User: The target is a YdhG-like domain-containing protein from Bacteroidota, possibly just one domain of it. Where does my 68-residue minibinder sit on it?

Target: MKKPADTNIYIASFPDDIRIMLEELRHTIIQAAPHATEIISYGMPAYKQHGVLVYFAAQSKHIGFYPGAKAIEVFANELTPYDTSKGTIRFCIDAPLPLELVTRITQFRVKDDQALFELKKAKKSKK

Starting binder: SEDLGEGSPNADVARIYVKMFSKGYSLEEVREMFKEELKENDPPRFNKEAMAIMFEKYLKQVEKEQNQ

In silico complex, binder last:
Amino acid sequence: MKKPADTNIYIASFPDDIRIMLEELRHTIIQAAPHATEIISYGMPAYKQHGVLVYFAAQSKHIGFYPGAKAIEVFANELTPYDTSKGTIRFCIDAPLPLELVTRITQFRVKDDQALFELKKAKKSKK
Amino acid sequence: SEDLGEGSPNADVARIYVKMFSKGYSLEEVREMFKEELKENDPPRFNKEAMAIMFEKYLKQVEKEQNQ
């Protein structure tokens, strides 16, 4: 595919049933992180405040959700039904998305992103 | 290490990127596009060096397939 200019173009490149799932995921993330900027990063929809909070991408049999390793560790007990790796959660296209869980993971990332920003800001403030 | 293995977030992102763009661009164009992506400040959960290594691995696999 050609590199999509925005998330609308990205989602439009998929079949209708996948587009519905991607729009559900997109709207859920936007509601959970209302101050994030929606961008395309590494060819994927991504949501950025100080840094990138989460990415997602559709593949042949699953939708990948990329909130990073810390989020996966924090939510490990709730992620047992899902195929995960160190920084990736994989949602089967044949099952409903766990949108409430996506909300809580994204809200965690908003808080962690702000905390990392404040820590970096404090380190730059030397006497 | 865990940042370089199959199934790592760096490998997953690199594989998806190569798969997505190798049919729409020349492989040289894909390499330059990815190089520009790596110039951005990444969140701490991604390792730019590991991602670059995995990207080249998958790009070379596609190159081999296209030459056969």

Expert: The site spans the target's N-terminal residues Met1 to Pro4, a loop bearing Tyr42, strand residues including Tyr55, Tyr66 and Arg90, and the loop around Ser85. Every structure and binding outcome here is computed rather than measured.

User: What does changing binder Phe21 to Met do?

Expert: Predicted binding is weaker. Phe21, in helix 1, lies against target Met1 to Pro4 and Gly43. With Met the binder cannot be placed reliably, suggesting that a flexible chain is a poor replacement for the broad ring.

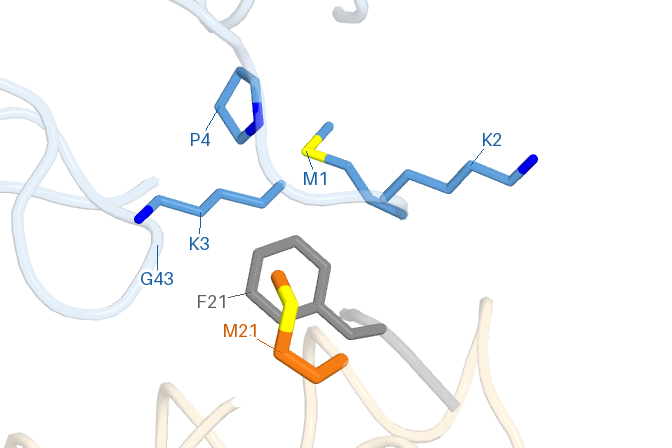
Phe21 to Met beside target Met1 to Pro4 and Gly43, with the old side chain gray, the new one orange and target residues blue. Here and below, any dashes link polar atoms that lie close in one sampled model; some don't hold up in repeat predictions, and the text doesn't count them.

User: And Met51 to Trp, in helix 3?

Expert: The predicted effect is negative. Met51 touches target Tyr42, and the variant's placement is uncertain. Several binder residues surround that tyrosine, perhaps leaving too little room for Trp.

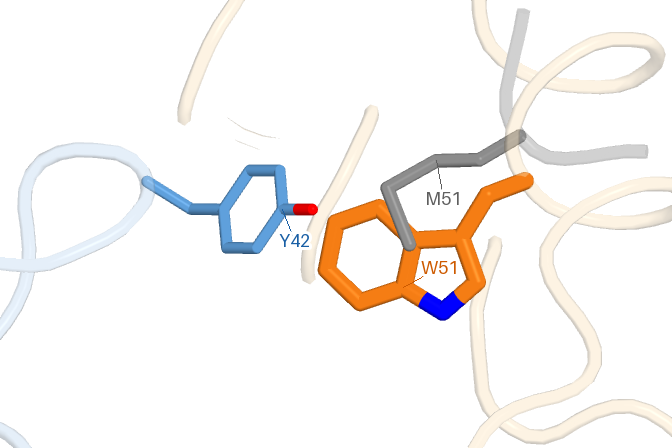
Met51 to Trp beside target Tyr42.

User: What about Tyr17 to Gly?

Expert: This substitution is predicted to diminish binding. Tyr17 rests against target Tyr42, and no dependable complex emerges without it. Gly removes aromatic packing and may also loosen helix 1.

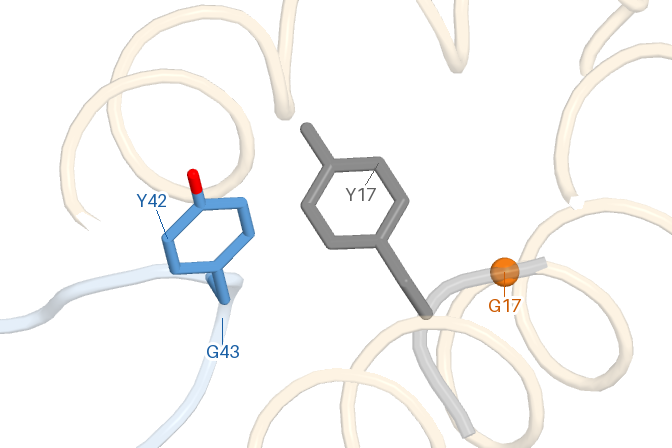
Tyr17 to Gly, overlaid on the earlier pose, with target Tyr42 and Gly43.

User: Suppose one step combines Gly7 to Asp and Phe21 to Ser.

Expert: Predicted binding is weaker, so the starting sequence remains the working design. Gly7, in a loop, makes a backbone hydrogen bond to target Ser85, but the variant's contacts are unclear. Losing the Phe21 ring is a plausible cause, though this step cannot separate the substitutions.

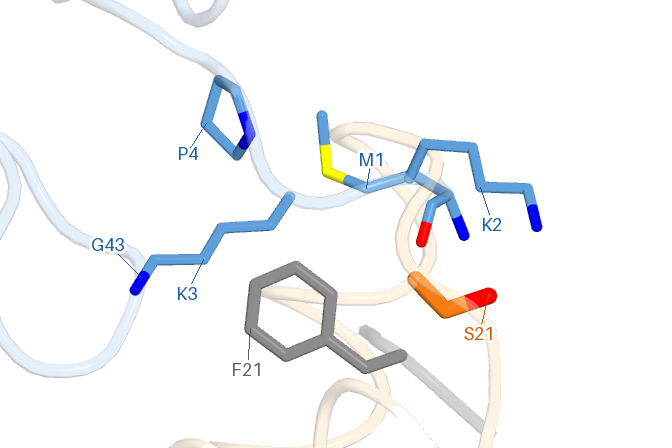
Phe21 to Ser, overlaid on the earlier pose, with target Met1 to Pro4 and Gly43.

User: How does Gly24 to Ala fare?

Expert: It is predicted to boost binding and enters the working design. Gly24 only grazes target Met1 and Lys2, whereas Ala packs against both. The methyl probably fills a small gap and steadies helix 1, outweighing a lost salt bridge between binder Glu2 and target Lys86.

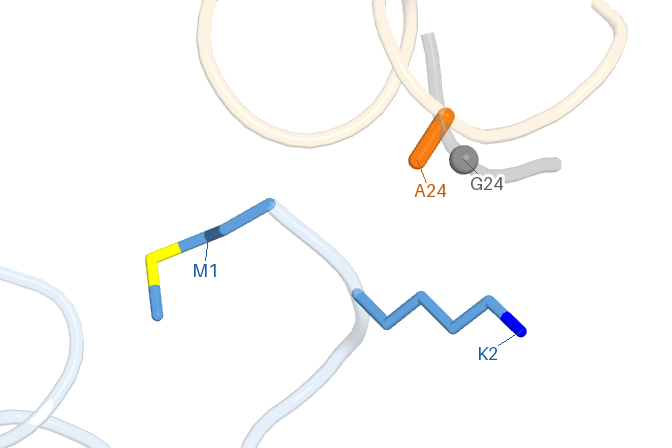
Gly24 to Ala beside target Met1 and Lys2.

User: What about Glu37 to Ile, in helix 2?

Expert: Predicted binding is far weaker. Glu37 forms a salt bridge with target Lys3, and both packs against target Tyr42 and hydrogen-bonds to its backbone. Ile can make neither polar interaction, which may explain why the binder finds no clear position.

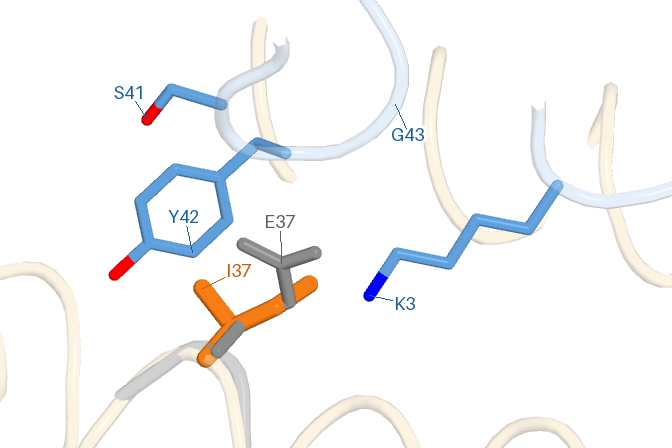
Glu37 to Ile, overlaid on the earlier pose, with target Lys3 and Ser41 to Gly43.

User: And Val13 to Ile, in helix 1?

Expert: Predicted binding is about the same, so Val stays. Both side chains contact target Tyr42 and Met44, and the extra carbon seems to add little. Elsewhere, binder Phe46 replaces Pro44 against target Tyr55, and binder Gly7 loses a backbone hydrogen bond with target Lys86.

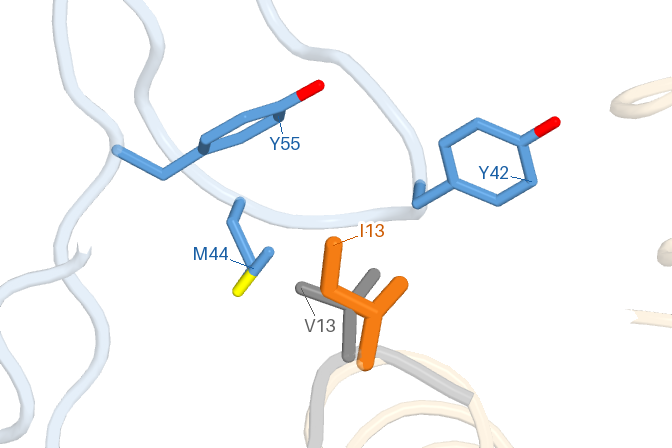
Val13 to Ile with target Tyr42, Met44 and Tyr55.

User: What happens with Gly7 to Lys plus Met20 to Gln?

Expert: The predicted effect is positive, and both are carried forward. Lys7 gains a salt bridge with target Asp83, and its backbone bonds to target Ser85 and Arg90 instead of Ser85 and Lys86. Gln20, in helix 1, preserves Met20's packing and backbone hydrogen bond with target Met1. Among other shifts, binder Asp12 moves its hydrogen bond from target Thr88 to Tyr66. The new charge pair is an appealing explanation, but neither substitution is tested alone.

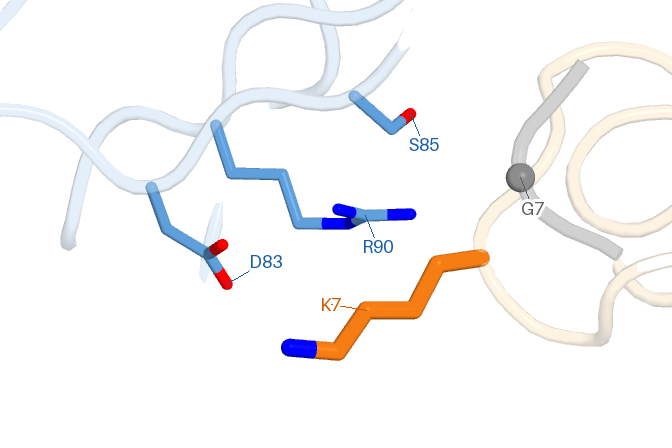
Gly7 to Lys with target Asp83, Ser85 and Arg90.

User: How about Arg15 to Leu, in helix 1?

Expert: It is predicted to diminish binding. Arg15 merely brushes target Gln59, Leu has no lasting contact, and binder Asn41 loses its hydrogen bond to target Ser41. These small changes do not clearly explain the result.

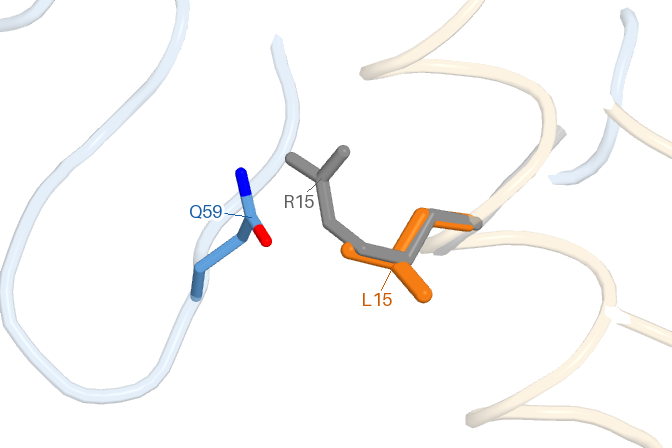
Arg15 to Leu near target Gln59.

User: And Arg15 to Gln together with Ala24 to Glu?

Expert: The predicted effect is strongly negative, with no trustworthy arrangement of the complex. Glu may be too large or polar where Ala meets target Met1 and Lys2. However, the previous step suggests that losing Arg15 could also contribute.

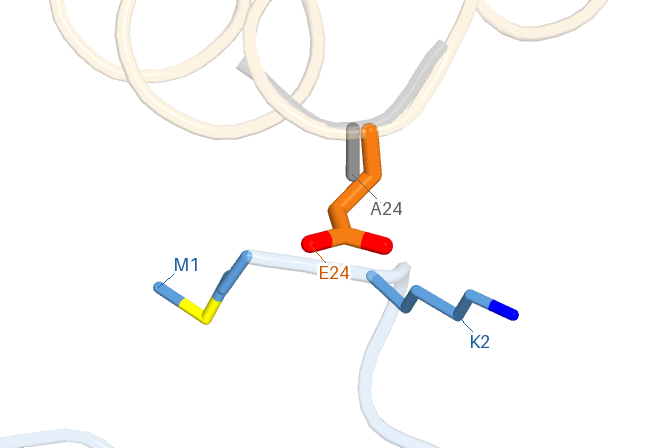
Ala24 to Glu, overlaid on the earlier pose, with target Met1 and Lys2.

User: What does Tyr17 to Asp do?

Expert: Predicted binding is much weaker, and the binder's position is unresolved. A short, charged group replaces the ring that lies against target Tyr42. Together with the Gly result, this suggests a need for a large packing surface here.

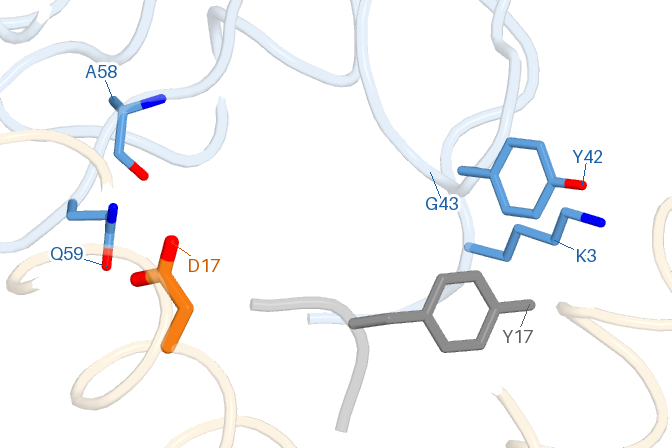
Tyr17 to Asp, overlaid on the earlier pose, with target residues including Tyr42, Gly43 and Gln59.

User: What about Asn41 to Thr, in the loop after helix 2?

Expert: The predicted effect is neutral, and Asn stays. Thr gives up Asn's hydrogen bond to target Ser41 and its packing against Tyr42. Binder Phe46 gains contact with that tyrosine, possibly compensating.

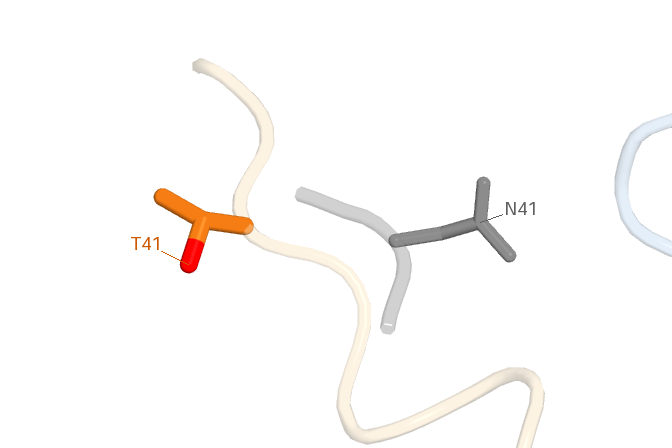
Asn41 to Thr, with the old binder overlaid on the new pose.

User: Suppose Ala24 to Gly comes with Arg45 to Phe.

Expert: Predicted binding hardly changes, so neither is kept. In the loop, Phe45 trades Arg's hydrogen bond to the target Val52 backbone for broad packing across target Leu53, Tyr55, Tyr66 to Gly68 and Arg109. It also removes a positive charge near Arg109. Gly24, meanwhile, loses most of Ala's contact. Since Ala is favored over Gly on its own, a gain at position 45 may be offsetting a loss at 24.

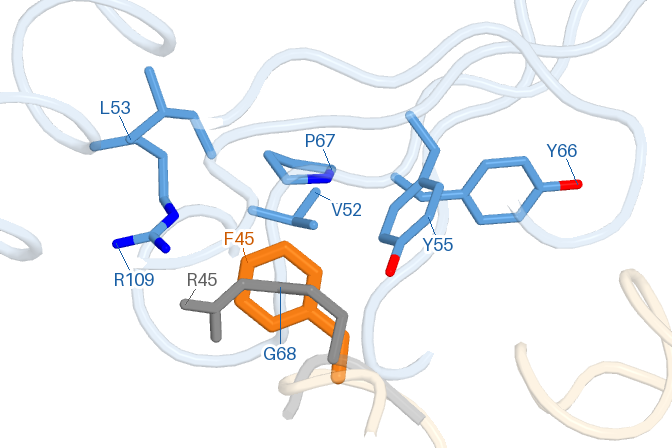
Arg45 to Phe with target residues including Val52, Tyr55, Tyr66 and Arg109.

User: How does Pro43 to Asp fare in that loop?

Expert: Predicted binding is stronger, and Asp43 joins the working design. Pro leans on target Tyr42, while Asp contacts target Tyr55 and hydrogen-bonds to it; a carboxylate is a good partner for a tyrosine hydroxyl. The loop may also settle better, since binder Phe46 now reaches Tyr42 and binder Arg45 gains bonds to the target backbone at Leu53 and Tyr66.

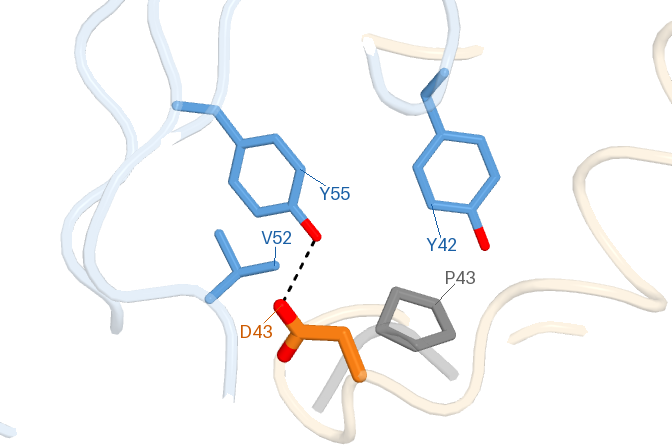
Pro43 to Asp with target Tyr42, Val52 and Tyr55.

User: And Phe46 to Ile, further along the loop?

Expert: This is predicted to diminish binding sharply. Phe46 packs against target Tyr42 and Tyr55, whereas Ile only skims Tyr42. Binder Asp43 also loses its packing against Tyr55. Hydrophobicity alone appears insufficient without the ring's reach and flat face.

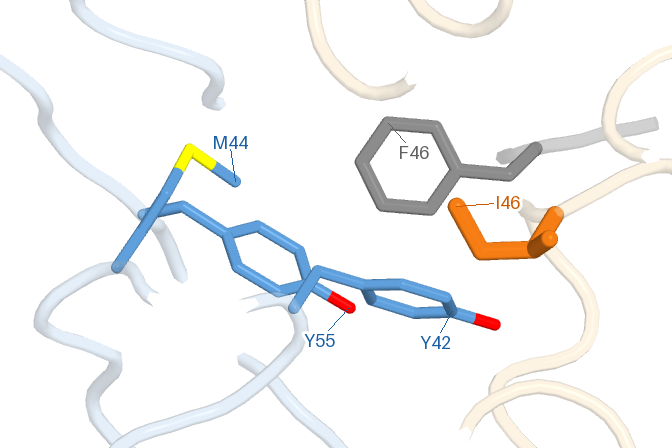
Phe46 to Ile with target Tyr42, Met44 and Tyr55.

User: What about Arg45 to Asn?

Expert: The predicted effect is positive, and Asn is kept. Arg45 bonds to the target backbone at Val52, Leu53 and Tyr66 and touches Tyr55, but sits near the like charge of target Arg109. Asn simply rests against target Gly68. Relief of repulsion plausibly outweighs the lost bonds. Binder Asn41 also gains a hydrogen bond to target Tyr55, although binder Phe34 loses contact with target Tyr42.

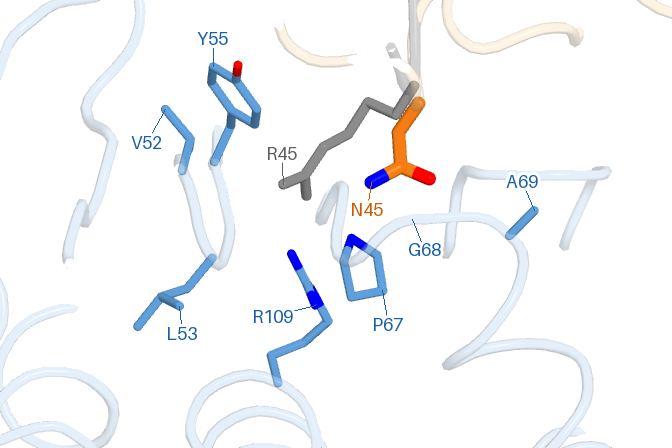
Arg45 to Asn with target residues including Val52, Tyr55, Gly68 and Arg109.

User: Which design is best overall?

Expert: It is the one combining Gly7 to Lys, Met20 to Gln, Gly24 to Ala, Pro43 to Asp and Arg45 to Asn. Its predicted binding is far stronger than the starting binder's, and its interface is modelled with confidence.

Final binder: SEDLGEKSPNADVARIYVKQFSKAYSLEEVREMFKEELKENDDPNFNKEAMAIMFEKYLKQVEKEQNQ

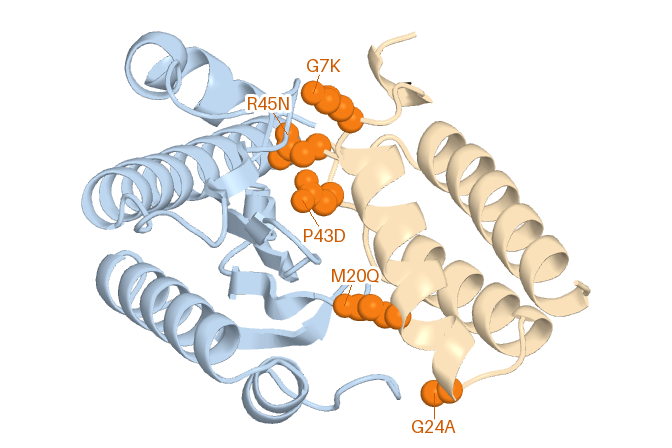
The final complex, with the target pale blue, the binder pale orange and side chains that differ from the start as orange spheres.

User: What does this target want from a binder?

Expert: The predictions favor aromatic packing: binder Tyr17 against target Tyr42, Phe46 against target Tyr42 and Tyr55, and Phe21 against the target's N-terminus. Moderately sized hydrophobic residues at binder positions 13 and 51 help surround Tyr42, and a small Ala24 suits target Met1 and Lys2.

Around that core, they favor matched polar groups: binder Glu37 with target Lys3, binder Asp43 with target Tyr55, and neutral Asn45 rather than a positive charge near target Arg109. Binder Lys7 and Asp12 pair with target Asp83 and Arg90, though their individual contributions are untested.

The predictions argue against replacing those aromatic rings with smaller or flexible side chains, putting Trp at position 51, making position 37 hydrophobic, or exchanging Arg15 just because it makes little contact.